Reading a nanobody interface on a LuxR-family regulator

The surface this nanobody covered was mostly helical, with charged side chains set among leucines and alanines, and it took in the hydrophobic tail of the chain. It belonged to a LuxR-family regulatory protein from Actinomycetes, of which the sequence here may be one domain. All structures and outcomes below came from computed predictions, and none was measured in an experiment.

Target sequence: MHRPAMAGTRQLTPDVPGQRHSHDITTALFSRDELAMLSLFAEGWCVTTIARRLSMSDRTVRRRSRMLCDRLNASSIIQVVAWAARRGLI

Starting nanobody: EVQLVESGGGLVQPGGSLRLSCAASGFTFDFLGMSWVRQAPGKGLEWIGRIVAIDITFYNPSLKSLVTISRDNSKNTLYLQMNSLRAEDTATYYCARGGYSSDRGQGIWGQGTTVTVSS

This is the structural model for those sequences.
Amino acid sequence: MHRPAMAGTRQLTPDVPGQRHSHDITTALFSRDELAMLSLFAEGWCVTTIARRLSMSDRTVRRRSRMLCDRLNASSIIQVVAWAARRGLI
Amino acid sequence: EVQLVESGGGLVQPGGSLRLSCAASGFTFDFLGMSWVRQAPGKGLEWIGRIVAIDITFYNPSLKSLVTISRDNSKNTLYLQMNSLRAEDTATYYCARGGYSSDRGQGIWGQGTTVTVSS
């Protein structure tokens, strides 16, 4: 029997309160650079285009994407993007 | 409490211009995605555009030449500049938090401001 896919895995659970009416809650989750990067990933931009627009190296974009994935226990940046978009963070 | 309040609507003649404002309170406005959406009488929601972090803007292609989205983070205010208005631009205009909000019943939206384009 194949093990259950990630569908049965724990959901993304950031270590920050999820109260939509709290003051400054959205900035407590992501820095402005992180929000910029997530927004550009959400537009379908590739790493190279994001790096040029944000004045970063490709390596820096990839490193920060991995840090975001690790922070939210996500396996890809698309999962972080989807999570953030559903909450109106980007 | 998180709120969005649109203003600047009213009656305008065809060919005219209008700037709408969306004042945000209760959250840090800086670098969050924000969007403008409109609803003409008897029609569904129509996405106008979004502004994302570092003030990059994206527009509905059919409206791109007529509208400009900007914001002033020091005033927590989002703007929609509309030019060359026509009767079909008559609608209630909403701002929303998030660049990808698609349902007025979900997320944080303003109450709307009404623009009437009429001779």
């Amino acid at each position: 029997m194949h093990r259950p896919a990630m569908a049965g895995t724990r959901q993304l659970t950031p270590d920050v309160p999820g109260q939509r009416h709290s003051h400054d809650i959205t900035t407590a989750l992501f820095s402005r650079d992180e929000l910029a990067m997530l927004s550009l990933f959400a537009e379908g931009w590739c790493v190279t285009t994001i790096a040029r627009r944000l004045s970063m190296s490709d390596r820096t974009v990839r490193r920060r994407s991995r840090m975001l994935c690790d922070r939210l226990n996500a396996s890809s940046i698309i999962q972080v993007v989807a999570w953030a978009a559903r909450r109106g963070l980007i | 409490e998180v709120q969005l309040v649109e203003s600047g609507g009213g009656l305008v003649q065809p060919g005219g211009s209008l700037r709408l404002s969306c004042a945000a309170s209760g959250f840090t406005f800086d670098f969050l995605g924000m969007s403008w959406v409109r609803q003409a009488p008897g029609k569904g929601l129509e996405w106008i555009g979004r502004i994302v972090a570092i003030d990059i803007t994206f527009y509905n292609p059919s409206l791109k030449s007529l509208v400009t989205i900007s914001r002033d983070n020091s005033k927590n205010t989002l703007y929609l500049q509309m030019n060359s208005l026509r009767a079909e631009d008559t609608a209630t205009y909403y701002c929303a938090r998030g660049g990808y909000s698609s349902d007025r019943g979900q997320g944080i939206w303003g109450q709307g401001t009404t623009v009437t384009v009429s001779s």

Residues are numbered sequentially along each chain, without an antibody scheme. At the start, the binder's CDR2 lay against target helices, its R50 forming a salt bridge with target E43. CDR1 touched target R32 and L89, while G99 in CDR3 made a backbone hydrogen bond with the target's terminal I90. Each mutant was built on the best design so far and compared with it.

Mutant R50Y+I108Q showed a large loss in predicted affinity. Tyrosine removed the positive charge that had paired with target E43, whereas binder I108 had made no lasting contact. The lost salt bridge was therefore the likelier cause, but the edits came together and the complex could not be modelled reliably.

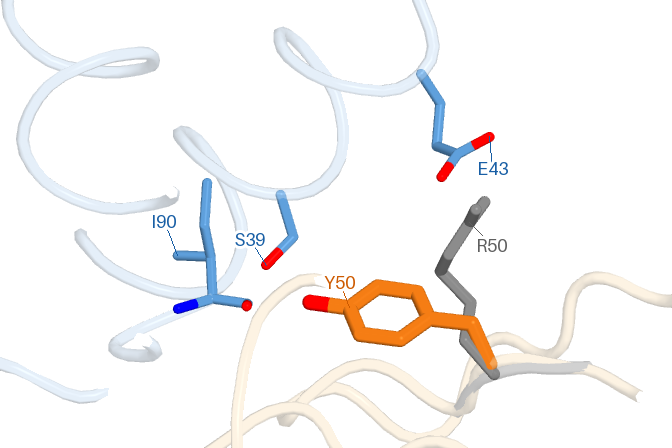
R50Y laid onto the earlier pose, with the old side chain gray, the new one orange and target S39, E43 and I90 blue. The close-ups each come from a single predicted structure, whose polar contacts are dashed; the text follows the consensus of the predictions, so the two can differ.

Introduced into the starting binder, G33A was a predicted improvement. Glycine had only grazed target L89 and I90, whereas alanine rested against I90, probably filling a small hydrophobic gap with its methyl group. Binder Y100 also gained contact with target A85, though it lost its hydrogen bond to E43. G33A was carried forward.

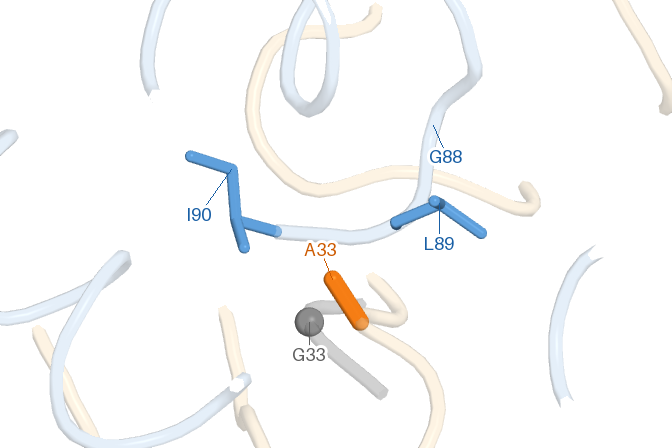
G33A beside target G88, L89 and I90.

Taken together, R50N+A53G appeared to disfavor binding strongly in the model. Short, neutral asparagine gave up the salt bridge to target E43. Alanine had nestled against target R32, L35 and A36, but glycine only brushed L35. The binder adopted a different pose, and either loss could have contributed.

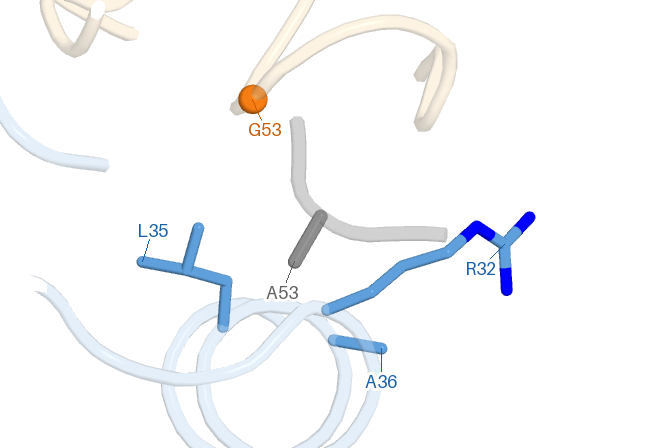
A53G beside target R32, L35 and A36.

For G99V, the computed verdict was a badly impaired binder. Glycine had joined the CDR3 backbone to that of target I90, and with valine no dependable pose emerged. A branched side chain may have crowded this close approach or restricted the loop's shape.

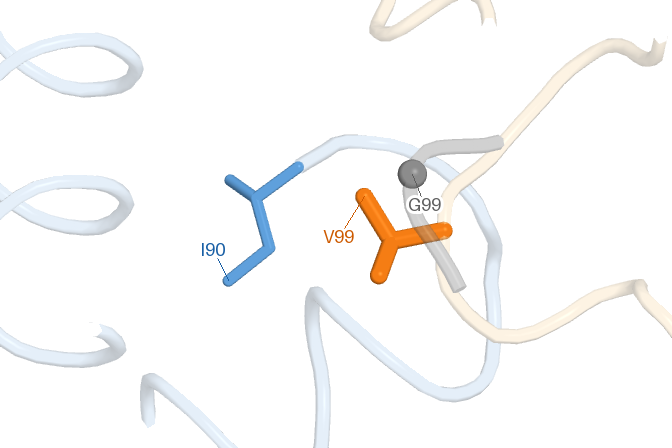
G99V laid onto the earlier pose beside target I90.

Mutant A33V+V52T led to a large predicted affinity loss, with no trustworthy pose. Valine may have been too big where alanine had met target I90, while threonine put a hydroxyl in place of a methyl on the residue facing target S39. Their separate effects remained unknown.

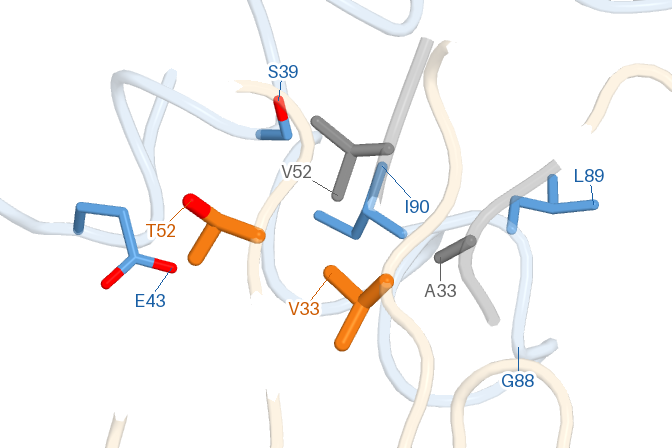
A33V+V52T with target S39, E43, G88, L89 and I90.

Predicted affinity after F31Q+L32Y improved. Phenylalanine had leaned on target R32 and L35; glutamine instead touched A28 and hydrogen-bonded to the backbone of L29 and F30. At binder position 32, leucine's contact with target T27 gave way to tyrosine's with G88 and L89. Binder A33 gained a backbone bond to target G88, although CDR2 lost some contacts. Satisfying the target's exposed backbone groups plausibly helped, and both edits were kept.

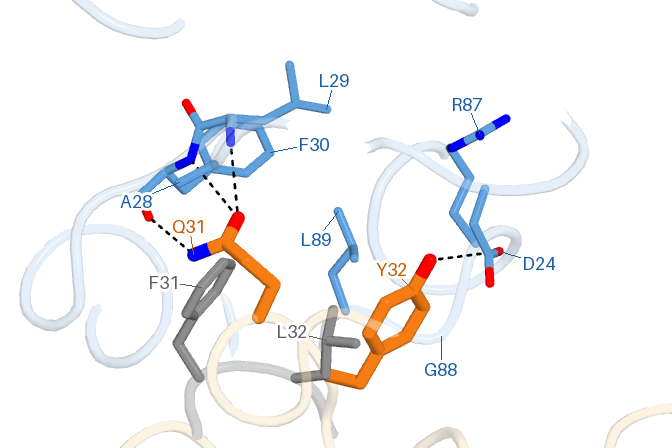
F31Q+L32Y, with the old binder laid onto the new pose, near target A28, L29, F30, G88 and L89.

Mutant F58R, modelled against the target, lost affinity. The phenyl ring had covered target S39, L40 and E43. Arginine formed a salt bridge with E43 but left the other two and brought its charge close to target R53. The new ion pair apparently did not repay the lost packing and the repulsion.

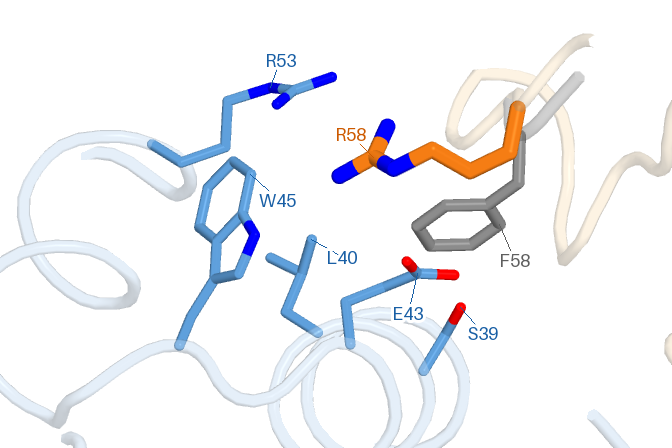
F58R among target S39, L40, E43, W45 and R53.

Introducing R50G+Y100L was a severe setback for predicted binding. It removed both the partner of target E43 and the ring that had lain on target A85 and I90. The binder could not be placed with confidence, so the damage could not be traced to particular contacts.

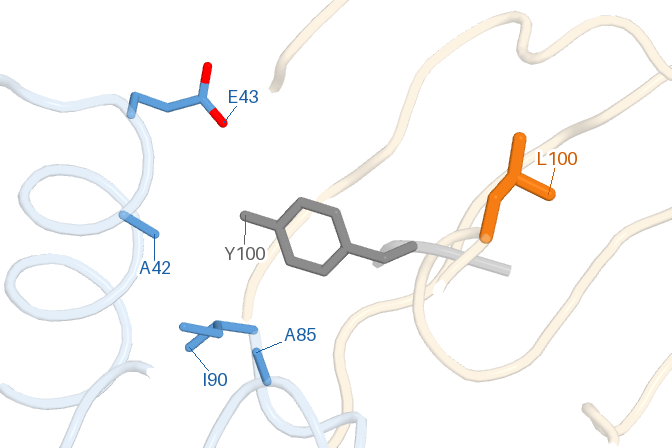
Y100L laid onto the earlier pose near target A42, E43, A85 and I90.

As a pair, F27L+Q31Y appeared to favor binding in the model. Binder position 27 made no stable target contact before or after. Like glutamine, Y31 bonded to the target backbone, now at T26, T27 and F30, but it also packed against those residues and against R32, L35 and L89. Binder D30 gained a salt bridge with target R32. A broad ring with a polar tip seemed to suit this mixed surface, though an indirect effect of F27L remained possible. Both edits joined the best design so far.

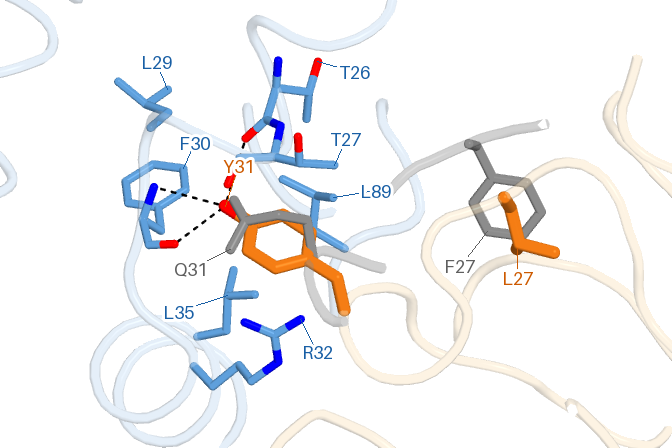
F27L+Q31Y with target T26, T27, F30, R32, L35 and L89.

The computed verdict on D30S+F58K was a much poorer binder. Serine lost the salt bridge to target R32, and lysine kept only target E43 among the ring's former contacts. Binder Y31 also lost part of its hold, suggesting that both CDR1 and CDR2 had loosened.

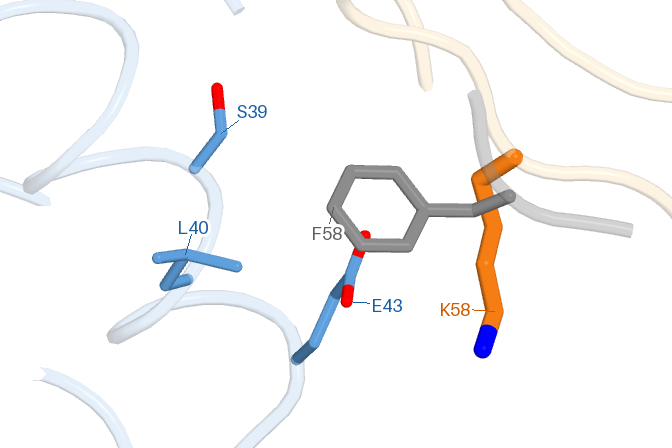
F58K beside target S39, L40 and E43.

Mutant Y31D+F58Y gave a steep fall in predicted affinity. Aspartate traded tyrosine's whole network for a salt bridge with target R32. Binder Y58 preserved the ring's packing and added hydrogen bonds to target S39 and the L40 backbone, so the contacts pointed to position 31 as the main cost.

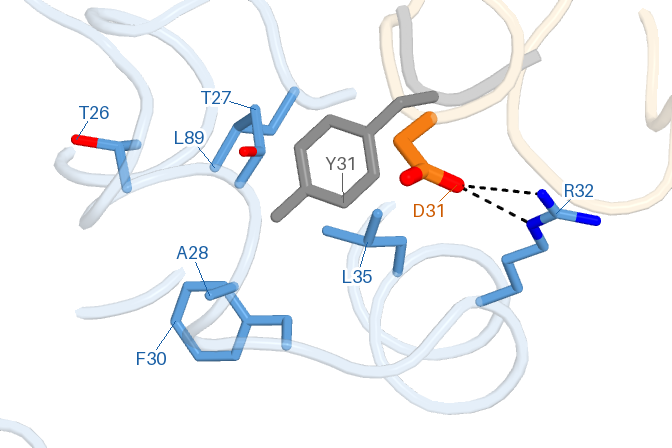
Y31D among target T26, T27, F30, R32, L35 and L89.

Expected affinity after G98D was sharply reduced. Glycine had only skimmed target G88 and I90, and aspartate scarcely reached G88. The pose shifted, however, and neighboring binder G99 lost its backbone bond to target I90, while binder V52 came away from the same residue. Glycine probably mattered here for the room or flexibility it gave the loop, which a larger, charged residue could not supply.

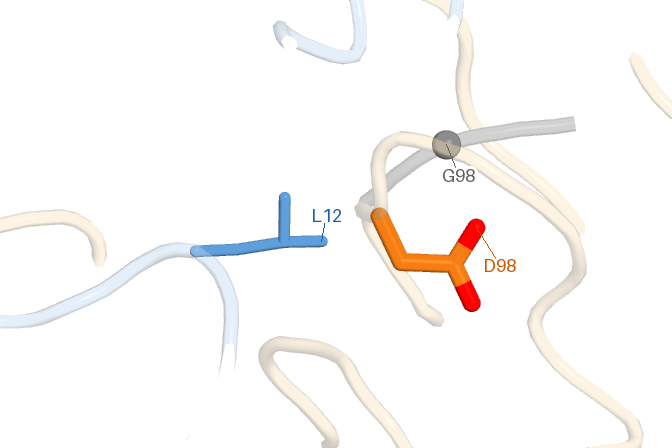
G98D, with the old binder laid onto the new pose and target L12 drawn.

Mutant Y31F+F58Y showed a loss in computed affinity. Phenylalanine retained most of the packing but, lacking the hydroxyl, lost the hydrogen bonds to the target backbone, while binder Y58 again bonded to target S39. Since this mutant shared F58Y with Y31D+F58Y, the milder loss here indicated that position 31 was better served by a ring than by a small acid. The hydroxyl probably helped too, although F58Y was never tried alone and may have carried a cost of its own.

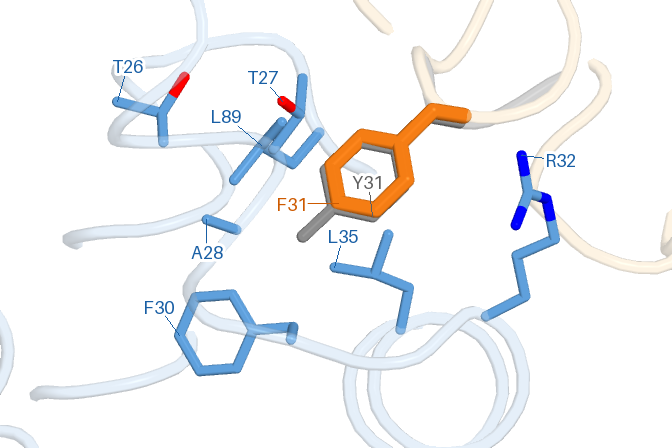
Y31F among target T26, T27, F30, R32, L35 and L89.

Introduced into the best design so far, G98T+Y100F was a setback for predicted binding. Threonine found no lasting partner, and the ring at binder position 100 moved from target A85 and I90 to A42 and E43. As with G98D, the backbone bond between binder G99 and target I90 disappeared. That recurrence suggested that a side chain at position 98 disturbed the loop, though Y100F could have shared the blame.

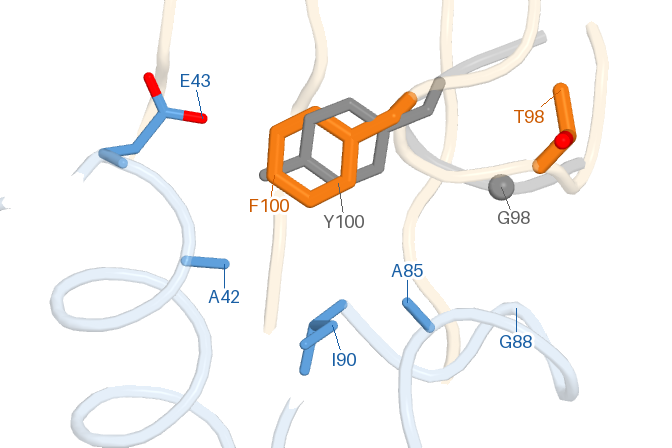
G98T+Y100F with target A42, E43, A85, G88 and I90.

Taken on its own, Y32L appeared to disfavor binding in the model. This return to the starting residue kept the contact with target T27 but gave up L89. Next door, binder Y31 lost its hold on target T26 and its bond to the F30 backbone. The larger tyrosine thus seemed both to span two stretches of the target and to steady its neighbor.

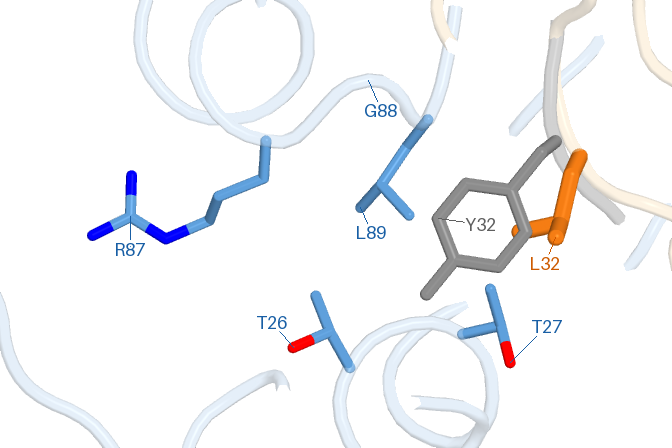
Y32L near target T26, T27, R87, G88 and L89.

For I56P+Y100F, the predicted verdict was a severely impaired binder. Isoleucine had rested against target R53, whereas proline just grazed S39, and binder A53 lost contact with target L35. Phenylalanine this time stayed on target A85 and I90 and added A42. The contacts therefore cast more suspicion on proline, whose rigid ring may have distorted CDR2, but neither edit was tested alone.

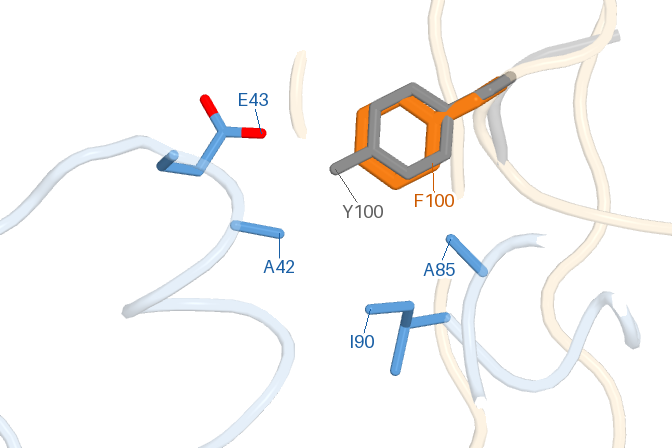
Y100F beside target A42, E43, A85 and I90.

Mutant T28Y+Y100N led to a predicted affinity loss. The new tyrosine lay against target T27, which threonine had only brushed, but binder Y31 lost its bonds to the backbone of T26 and T27. Small, polar asparagine made none of the former contacts with target A85 and I90. The added packing in CDR1 apparently could not offset a disturbed neighbor and an uncovered hydrophobic patch.

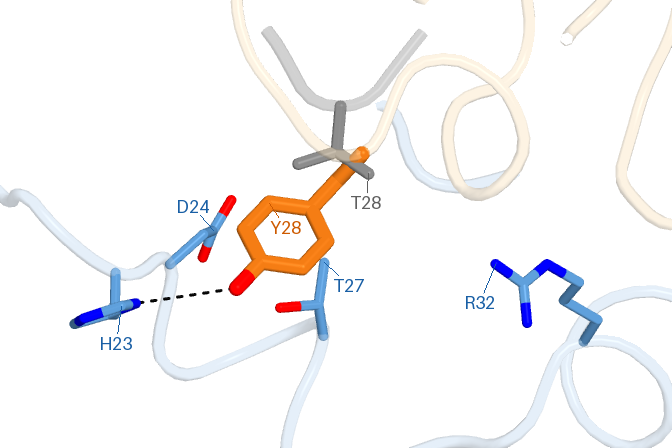
T28Y near target H23, D24, T27 and R32.

Modelled affinity after I54Q+Y100I was reduced. Glutamine stayed against target A36 and exchanged packing on R32 for a hydrogen bond to D33. Isoleucine at binder position 100 touched target A42 and I90, left A85, and took over from binder G99 the backbone bond to I90. With contacts traded at both sites, no single cause stood out.

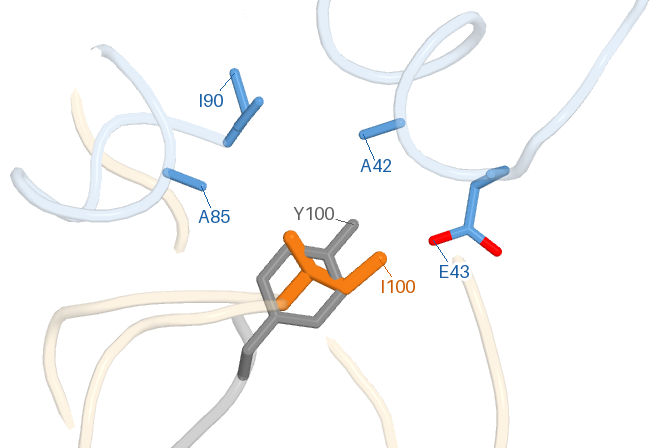
Y100I beside target A42, E43, A85 and I90.

Mutant F58H, modelled against the target, showed a loss in affinity. Histidine still covered target S39 and E43 and added a hydrogen bond to S39, but it no longer reached L40. Arginine and lysine had lost that same contact, which suggested that covering this leucine was an important part of phenylalanine's role.

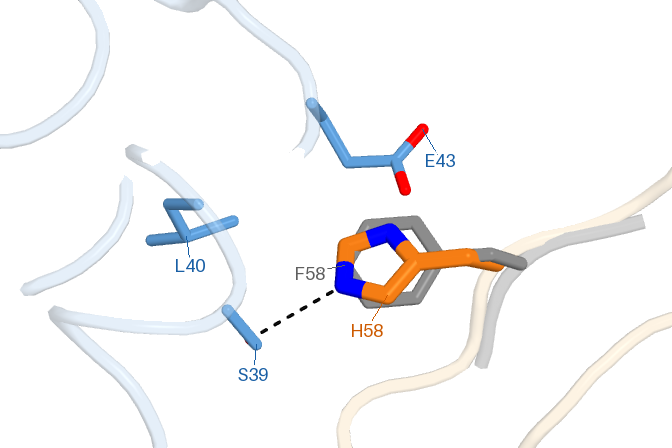
F58H beside target S39, L40 and E43.

The best design overall differed from the start by F27L+F31Y+L32Y+G33A, all in CDR1. It was predicted to bind far better than the starting nanobody, and its interface was modelled with confidence.

Final nanobody: EVQLVESGGGLVQPGGSLRLSCAASGLTFDYYAMSWVRQAPGKGLEWIGRIVAIDITFYNPSLKSLVTISRDNSKNTLYLQMNSLRAEDTATYYCARGGYSSDRGQGIWGQGTTVTVSS

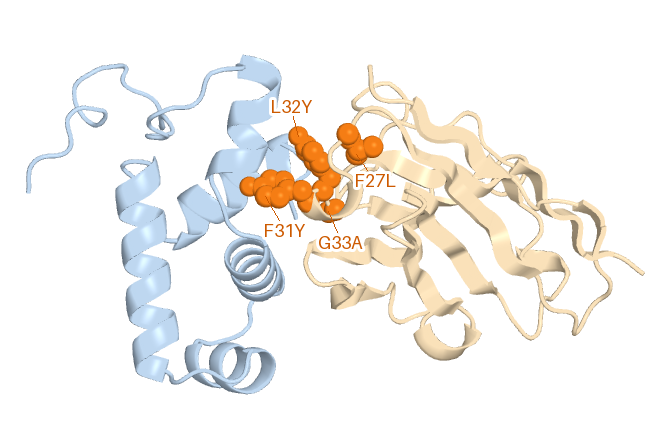
The whole final complex, with the target pale blue, the binder pale orange and the side chains that differ from the start as orange spheres.

The predictions favored a binder that held the target's tail and the neighboring helical face together. In CDR1, that meant tyrosine at 31 to combine broad packing with bonds to the target backbone, tyrosine at 32 to reach target L89, a small alanine at 33 against target I90, and probably an acid at 30 opposite target R32. In CDR2, they favored arginine at 50 paired with target E43, nonpolar side chains at 52, 53, 54 and 56, and phenylalanine at 58 over target L40. In CDR3, they favored glycines at 98 and 99, apparently to let the backbone meet target I90, and tyrosine at 100 on target A85 and I90. Single edits supported the choices at 32, 33, 58, 98 and 99, while the rest were inferred from paired edits and contacts. The changes to avoid, by these predictions, were removing either salt bridge, adding bulk at the CDR3 glycines, placing a positive charge at 58, and giving up a well-packed ring for an isolated polar contact.